The target is a bacterial PqqD family protein with this sequence: MKRFEKRAAAIGLTRSEALACIPEKSRQVKETILEDGNVLLDYTVTVRPWFSGLLKRMGVGADGRIAKKLQLDELGTQVWALVDNRKTVREIVRDFALSHQLMEKEAEVAVTRFVRELGKRGLIGLR

The starting design is a 65-residue minibinder with this sequence: EKKEVYWMGDENSPDYKIGVSILDIIEDDGLEELKKNAKKRSKKSKKRLKRILKKLLGIDDDELD

Backbone model:
């Protein structure tokens, strides 16, 4: 265990190996395709205990989770669709770059920032 | 072998640091390189890039000029 964690943190952190990671959508997320083709994401977040009394009236369940909605715009919907639990970050970057006539480095920045933002919300993890 | 998924929604989780580090490695100093490359683009291509970056990253148009 300790050796695996050290190897994953140190050796799996080469740029080539980082690009080989596979983004994965959270199973808690419910996707709805809206009339304009954009995706609406329904998910939950956990609140700190001191918030629970104030937030129960906002639809927070007994487990202290808040229901949230995130509507993706056209570009966010496109990147979200590329996250298919099979493509690596490298492959998603290449696909996004081709679709938008971006240099690969530009697409890398765009895709990683998108994954980071949705990751902070618990919507995307890295395998 | 790498079956675990590093979820980044809980900053107190050890998985948070691993997932963020992976993204940091990929991104590196790419924003600065992106800004340099934007200056080399044609007028139409630069406008398209600015629109994409503004919508996805919150980058101001002034930072690309």
């Amino acid at each position: 265990m300790k050796r695996f964690e050290k190897r994953a943190a140190a050796i799996g952190l080469t740029r080539s190996e980082a690009l080989a990671c596979i983004p994965e959508k959270s199973r808690q997320v419910k996707e709805t395709i809206l009339e304009d083709g954009n995706v609406l994401l329904d998910y939950t977040v956990t609140v700190r205990p001191w918030f629970s009394g104030l937030l129960k009236r906002m639809g927070v369940g007994a487990d202290g989770r808040i229901a949230k909605k995130l509507q993706l715009d056209e570009l966010g919907t496109q990147v979200w669709a590329l996250v298919d639990n099979r493509k690596t970050v490298r492959e998603i970057v290449r696909d996004f770059a081709l679709s938008h006539q971006l240099m690969e480095k530009e697409a890398e920045v765009a895709v990683t920032r998108f994954v980071r933002e949705l990751g902070k919300r618990g919507l995307i993890g890295l395998r | 072998e790498k079956k675990e998924v590093y979820w980044m929604g809980d900053e107190n989780s050890p998985d948070y640091k691993i997932g963020v580090s992976i993204l940091d490695i990929i991104e590196d100093d790419g924003l600065e390189e992106l800004k340099k490359n934007a200056k080399k683009r044609s007028k139409k291509s630069k406008k398209r890039l600015k629109r994409i970056l503004k919508k996805l990253l919150g980058i101001d148009d002034d930072e690309l000029d």

The site has three parts. The binder's N-terminal loop, from V5 to G9, runs along the target strand I124 to R127. Binder helix 1 lays I22, L23, I25 and I26 against a largely nonpolar surface that includes target A18, L19, V115 and L126, while its acidic residues pair with target R113 and R116. Binder helix 2 meets target L75, F96, L102, E106 and A110.

All structures here are predicted, and every verdict on binding is computed from them rather than measured. Each round makes one substitution in the parent, the best design so far.

Would you expect R48T to loosen this binder's hold on the target? No, the predicted hold is about the same. In the starting design, R48 on binder helix 2 only grazes target H100 and Q101. The shorter threonine rests against target L102, and binder R41 settles against target E106. Meanwhile, binder I52 loses touch with target L102, and binder L56 with target L75. The gains and losses plausibly cancel, and the starting design remains the parent.

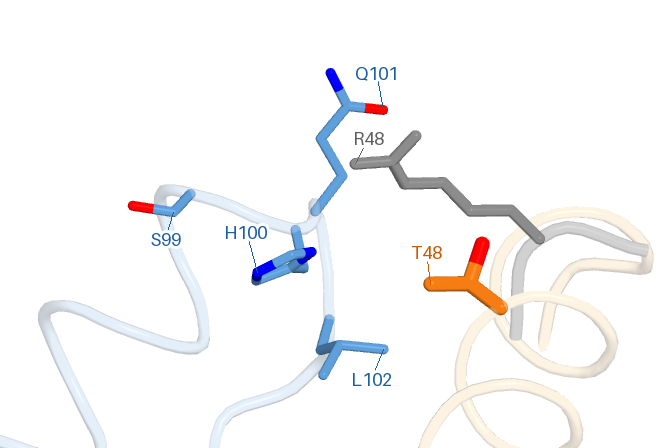
R48T is shown near target H100, Q101 and L102, with the old side chain in gray, the new one in orange and target residues in blue. Here and below, any dashes link polar atoms that lie close in one sampled model; the text follows the consensus of the predictions, so the two can differ.

Is binding lost with L31V? No, predicted binding improves. L31 on binder helix 1 makes only glancing contact with target V109 and R113, whereas valine packs against V109. Elsewhere, binder L56 gains contact with target A110, while binder K55 and L57 lose their packing on target D73 and R113, respectively. The compact, branched side chain seems to fit this nonpolar spot better than the longer leucine. L31V is carried forward.

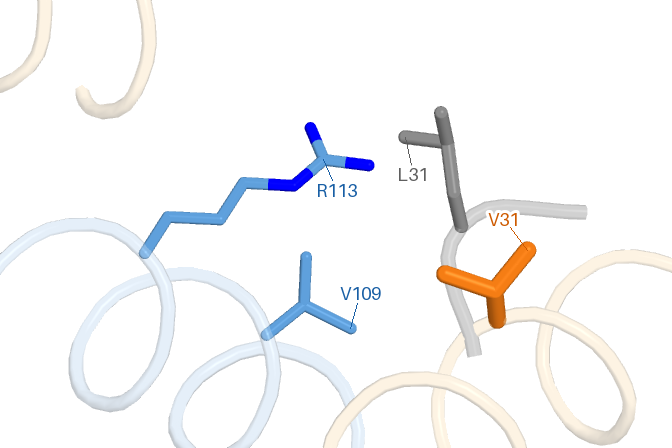
Binder substitution L31V is shown beside target V109 and R113.

Is the D29W variant an improvement over the parent for binding the target? No, it is predicted to be on par. D29 on binder helix 1 forms salt bridges with target R15 and K105, but also lies near the like charge of target E108. Tryptophan gives up both the attraction and the repulsion, and lies against R15 and K105 instead. Target R113 gains packing from binder L57 and salt bridges from binder D61 and E63, while binder K3 leaves target R127. The exchange appears to be an even one, and the parent keeps D29.

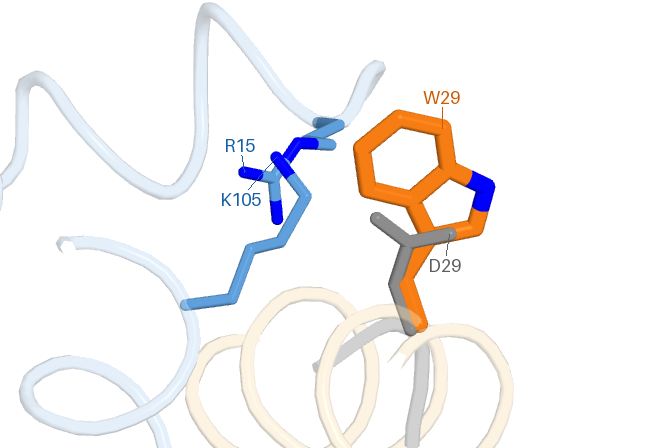
D29W is shown with target R15 and K105.

Relative to the parent, is the S45R variant a tighter or a looser binder of the target? Tighter, according to the prediction. S45 on binder helix 2 offers a hydrogen bond to target E106. Arginine replaces it with a salt bridge, packs along target M103 and E106, and reaches the backbone of target Q101 with a hydrogen bond. Binder L57 also regains contact with target R113. A long side chain with a positive, hydrogen-donating tip probably suits this patch, where a carboxylate and an accessible backbone lie close together. S45R joins L31V in the parent.

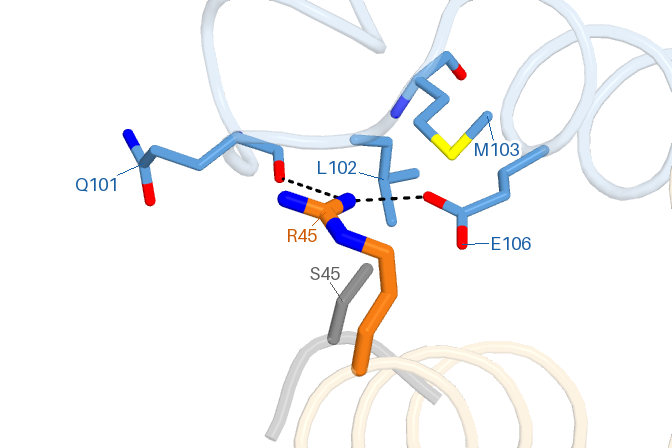
S45R is shown among target Q101, L102, M103 and E106.

Is the R45M variant a poorer binder of the target than the parent? Yes, it is computed to be poorer. Methionine is long and flexible like arginine, but its side chain carries no charge and donates no hydrogen bond. The salt bridge to target E106, the bond to the Q101 backbone and the packing on M103 all disappear, and no lasting contact replaces them. This suggests that arginine's polar tip is what holds the rest of the side chain against the target. R45 stays.

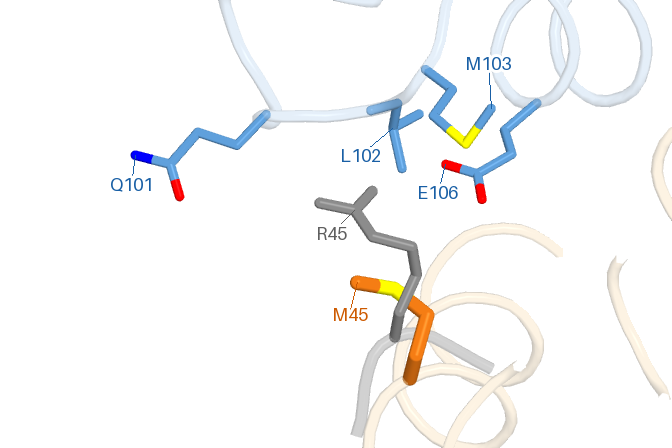
R45M is shown with the target segment Q101 to M103 and with E106.

Should you prioritize R48T, now made in a parent carrying L31V and S45R, when choosing which binders to make? No, deprioritize it; predicted binding falls sharply. In this parent, binder R48 donates a hydrogen bond to the backbone of target H100. Threonine finds no stable contact, and binder R45 also loses its packing on target M103 and E106. The two arginines, about a helical turn apart, may support each other. The same substitution is neutral in the starting design, so a position's tolerance can change with the rest of the sequence. The parent keeps R48.

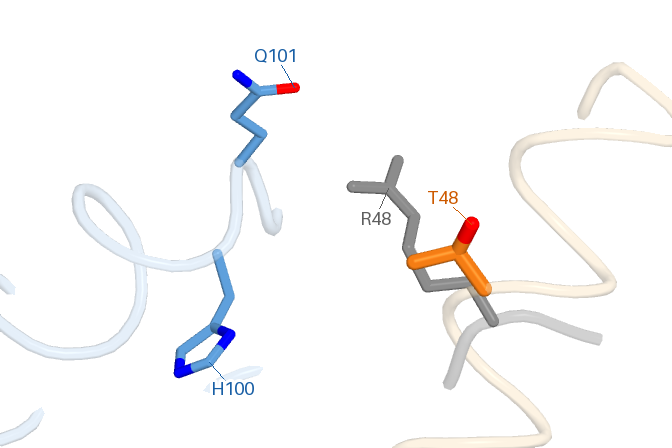
R48T is shown next to target H100 and Q101.

Would you expect L49N to loosen this binder's hold on the target? Yes, the predicted hold loosens greatly. L49 on binder helix 2 lies against target E106, the glutamate that binder R45 also engages. With asparagine, the binder cannot be placed reliably on the target, so there are no new contacts to interpret. A polar amide may be costly to bury here, and asparagine also favors helices less than leucine does. L49 is retained.

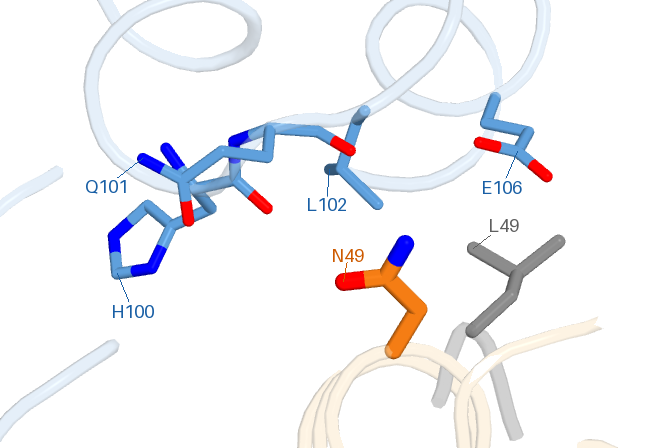
L49N is laid onto the parent's pose near target H100, Q101, L102 and E106.

Is binding lost with Y6F? No, it is preserved in the prediction. Y6 in the binder's N-terminal loop is hydrogen-bonded to target L126, backbone to backbone, and phenylalanine keeps that bond. Because the interaction uses main-chain atoms, the tyrosine hydroxyl appears dispensable. With nothing gained, the parent keeps Y6.

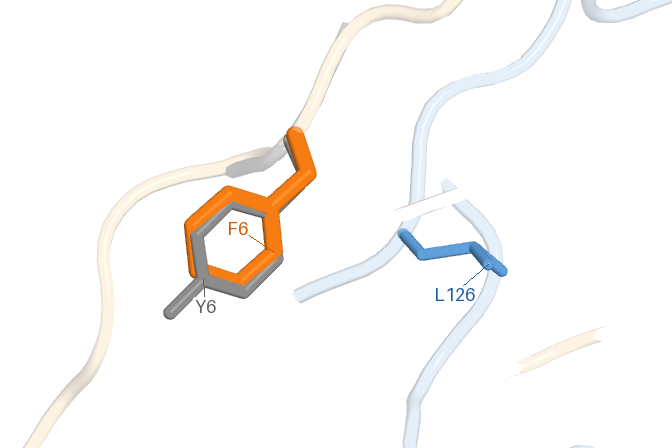
Y6F is shown alongside target L126.

Is the G30Y variant an improvement over the parent for binding the target? No, it is predicted to be a large step backward. G30 on binder helix 1 faces target K105, E108 and V109, and only just reaches them. The tyrosine variant yields no trustworthy bound arrangement. A glycine with little contact can mark a place where two helices approach closely, and the likely explanation is that an aromatic ring is much too large for the gap. The substitution is dropped.

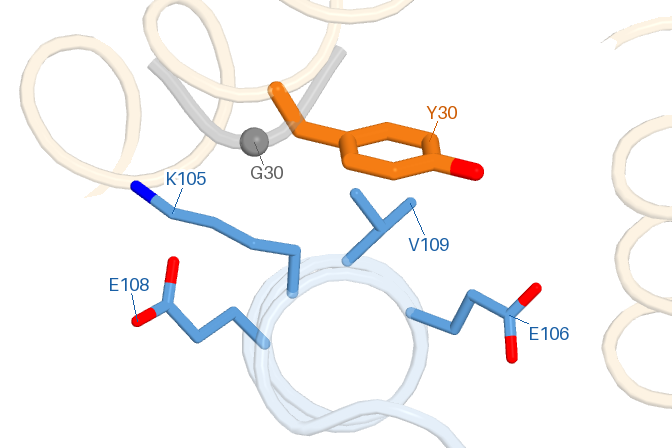
G30Y is shown with target K105, E106, E108 and V109.

Relative to the parent, is the W7K variant a tighter or a looser binder of the target? Much looser, as modelled. W7 in the binder's N-terminal loop spreads its ring across target E24, K25, S26, I124 and G125. With lysine, the binder's position on the target becomes uncertain. Although lysine could in principle pair with target E24, a thin, charged chain probably cannot replace the broad, flat surface of the ring. W7 stays.

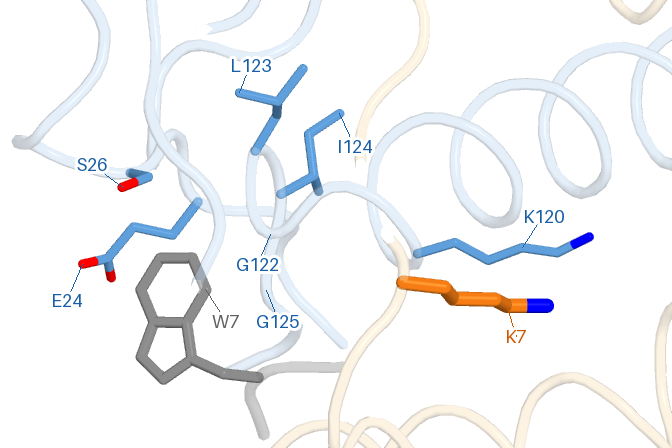
W7K is laid onto the parent's pose near target E24, S26, I124 and G125.

Is the L23Y variant a poorer binder of the target than the parent? Yes, it is predicted to be far poorer. L23 on binder helix 1 nestles among target T112, V115, R116 and L126. No dependable complex emerges for the tyrosine variant. This space presumably fits a branched aliphatic side chain and cannot take a longer, rigid ring ending in a hydroxyl. The parent keeps L23.

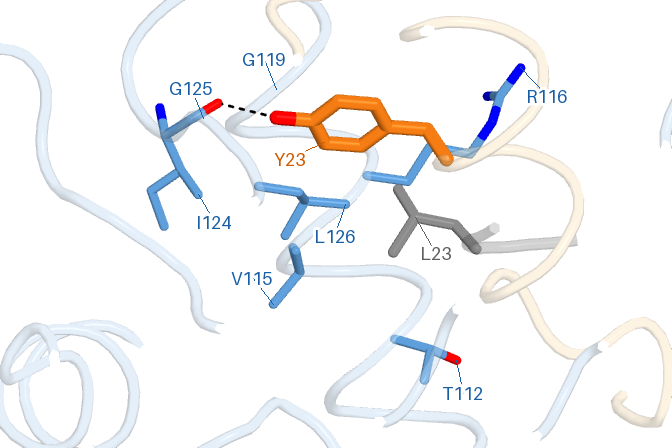
L23Y is shown among target T112, V115, R116 and L126.

Should you prioritize G30A when choosing which binders to make? Yes, prioritize it; predicted binding rises. Where glycine hardly meets the target, alanine's methyl group packs against target K105 and E108. The backbone of binder I26 also gains a hydrogen bond to target R15, binder R48 gains contact with target L102, and binder L53 with target V109. A methyl group seems to fill a gap that cannot hold tyrosine, and alanine may also steady helix 1 better than flexible glycine. G30A is carried forward with L31V and S45R.

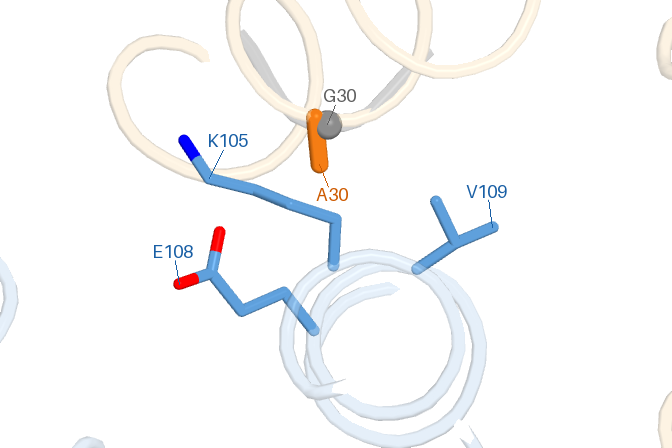
G30A is shown facing target K105, E108 and V109.

Would you expect V20T to loosen this binder's hold on the target? No, the computed hold is essentially unchanged. V20 on binder helix 1 only brushes target R116, and threonine does the same. The two side chains have nearly the same shape, and exchanging a methyl for a hydroxyl apparently matters little at the edge of the interface. The parent keeps V20.

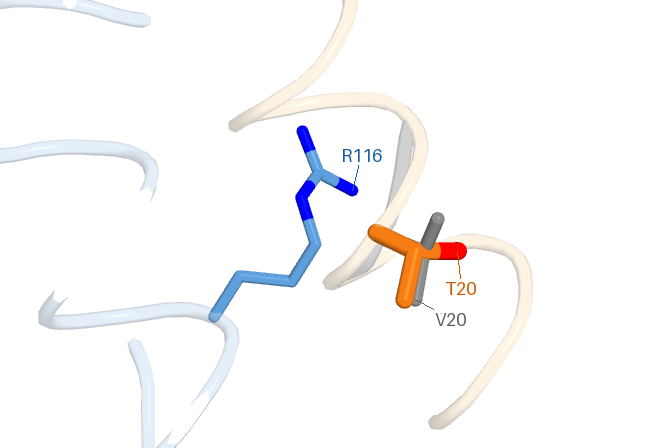
V20T is shown near target R116.

Is binding lost with A30V? Yes, predicted binding declines steeply. Valine keeps alanine's contacts with target K105 and E108 and adds V109, while binder R48 gains a hydrogen bond to the backbone of target H100. However, binder I26 loses its packing on target V89, binder D29 its salt bridge to target K105, and binder R45 its bond to the target Q101 backbone. The extra bulk may wedge the surfaces apart, so that more contact at one position costs contact elsewhere. Alanine, which fares better here than glycine, valine or tyrosine, stays.

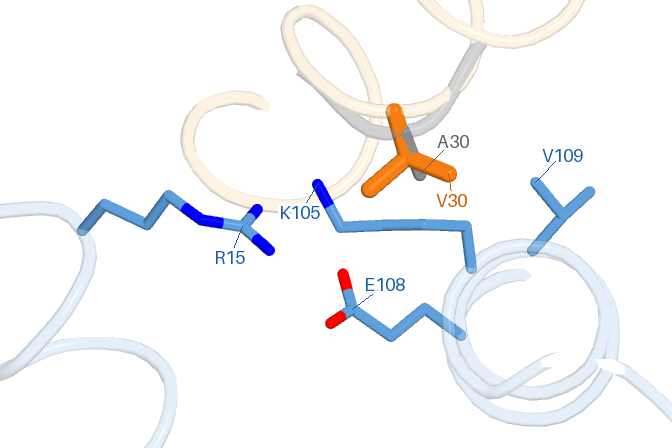
A30V is shown with target R15, K105, E108 and V109.

Is the Y6W variant an improvement over the parent for binding the target? No, the prediction puts them level. Tryptophan keeps the main-chain hydrogen bond to target L126 and adds packing on that residue, while binder A30 loses contact with target E108. Together with Y6F, this suggests that binder position 6 works mainly through its backbone and has little preference among aromatic rings. Y6 is retained.

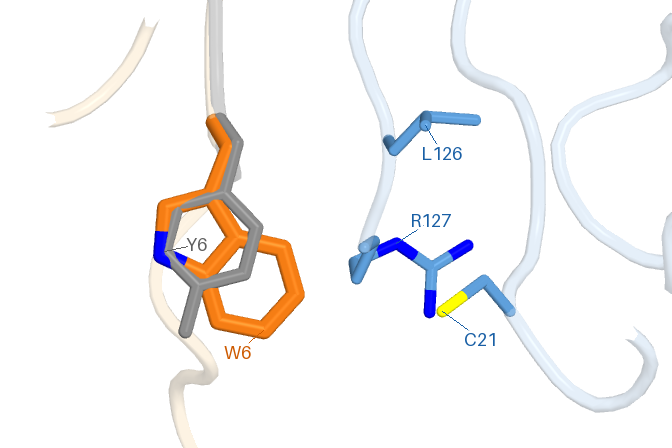
Y6W is shown beside target C21, L126 and R127.

Relative to the parent, is the I26K variant a tighter or a looser binder of the target? Far looser, by prediction. I26 on binder helix 1 sits among target A18, L19, V89, E108 and T112, and its backbone is hydrogen-bonded to target R15. The lysine variant has no convincing placement on the target. The probable cause is the cost of putting a charge into a mostly nonpolar pocket, which nearby target E108 does not seem to offset. I26 stays.

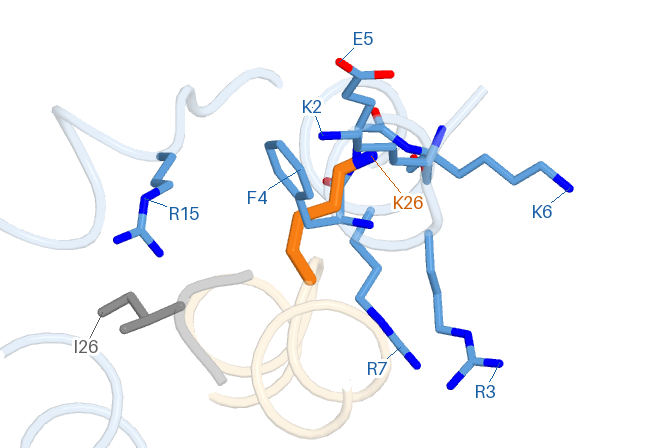
I26K is laid onto the parent's pose, with target K2 through R7 and R15 drawn.

Is the W7F variant a poorer binder of the target than the parent? No, it is predicted to be about equivalent. Phenylalanine still covers target S26, I124 and G125, although it gives up tryptophan's contacts with E24 and K25. Binder L64 also loses touch with target V109. Set beside W7K, this suggests that the position needs a flat, nonpolar face and that a smaller ring is enough. The parent keeps W7.

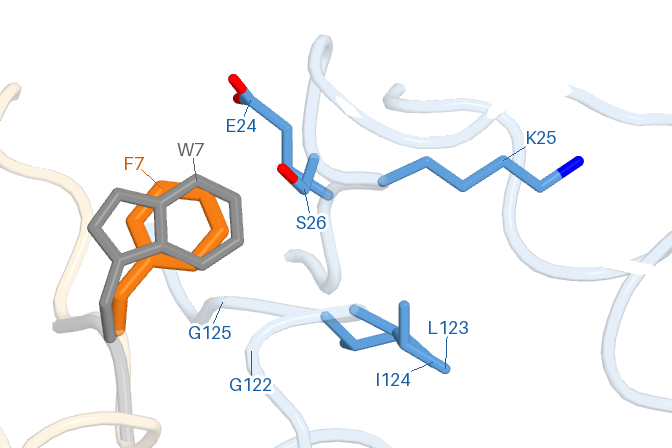
W7F is shown with target E24, K25, S26, I124 and G125.

The best design overall carries L31V, S45R and G30A, and is predicted to bind far better than the start, with a confidently modelled interface. Its sequence is: EKKEVYWMGDENSPDYKIGVSILDIIEDDAVEELKKNAKKRSKKRKKRLKRILKKLLGIDDDELD

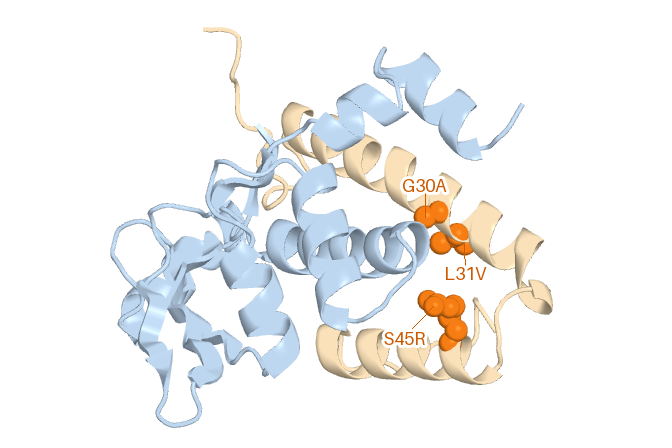
The whole final complex is shown with the target in pale blue, the binder in pale orange and the side chains that differ from the start as orange spheres.

Against this target, the predictions favor a binder helix 1 with closely fitted aliphatic side chains. Leucine at 23 lies against target V115 and L126, isoleucine at 26 against target A18, L19 and V89, alanine at 30 against target K105 and E108, and valine at 31 against target V109. Around them, binder D24, E27, D29 and E33 pair with the target's arginines and lysine, although position 29 also accepts tryptophan.

On binder helix 2, they favor leucine at 49 and arginines at 45 and 48, which together engage target E106 and the backbone around Q101. In the binder's N-terminal loop, they favor an aromatic ring at 7, either tryptophan or phenylalanine, next to the backbone pairing between position 6 and target L126. Position 6 accepts tyrosine, phenylalanine or tryptophan, and position 20 accepts valine or threonine.

The predictions argue against lysine at binder position 7 or 26, asparagine at 49, tyrosine at 23 and side chains larger than alanine at 30. They also disfavor replacing the arginine at 45 with methionine, or shortening the one at 48 to threonine once it reaches the target's backbone.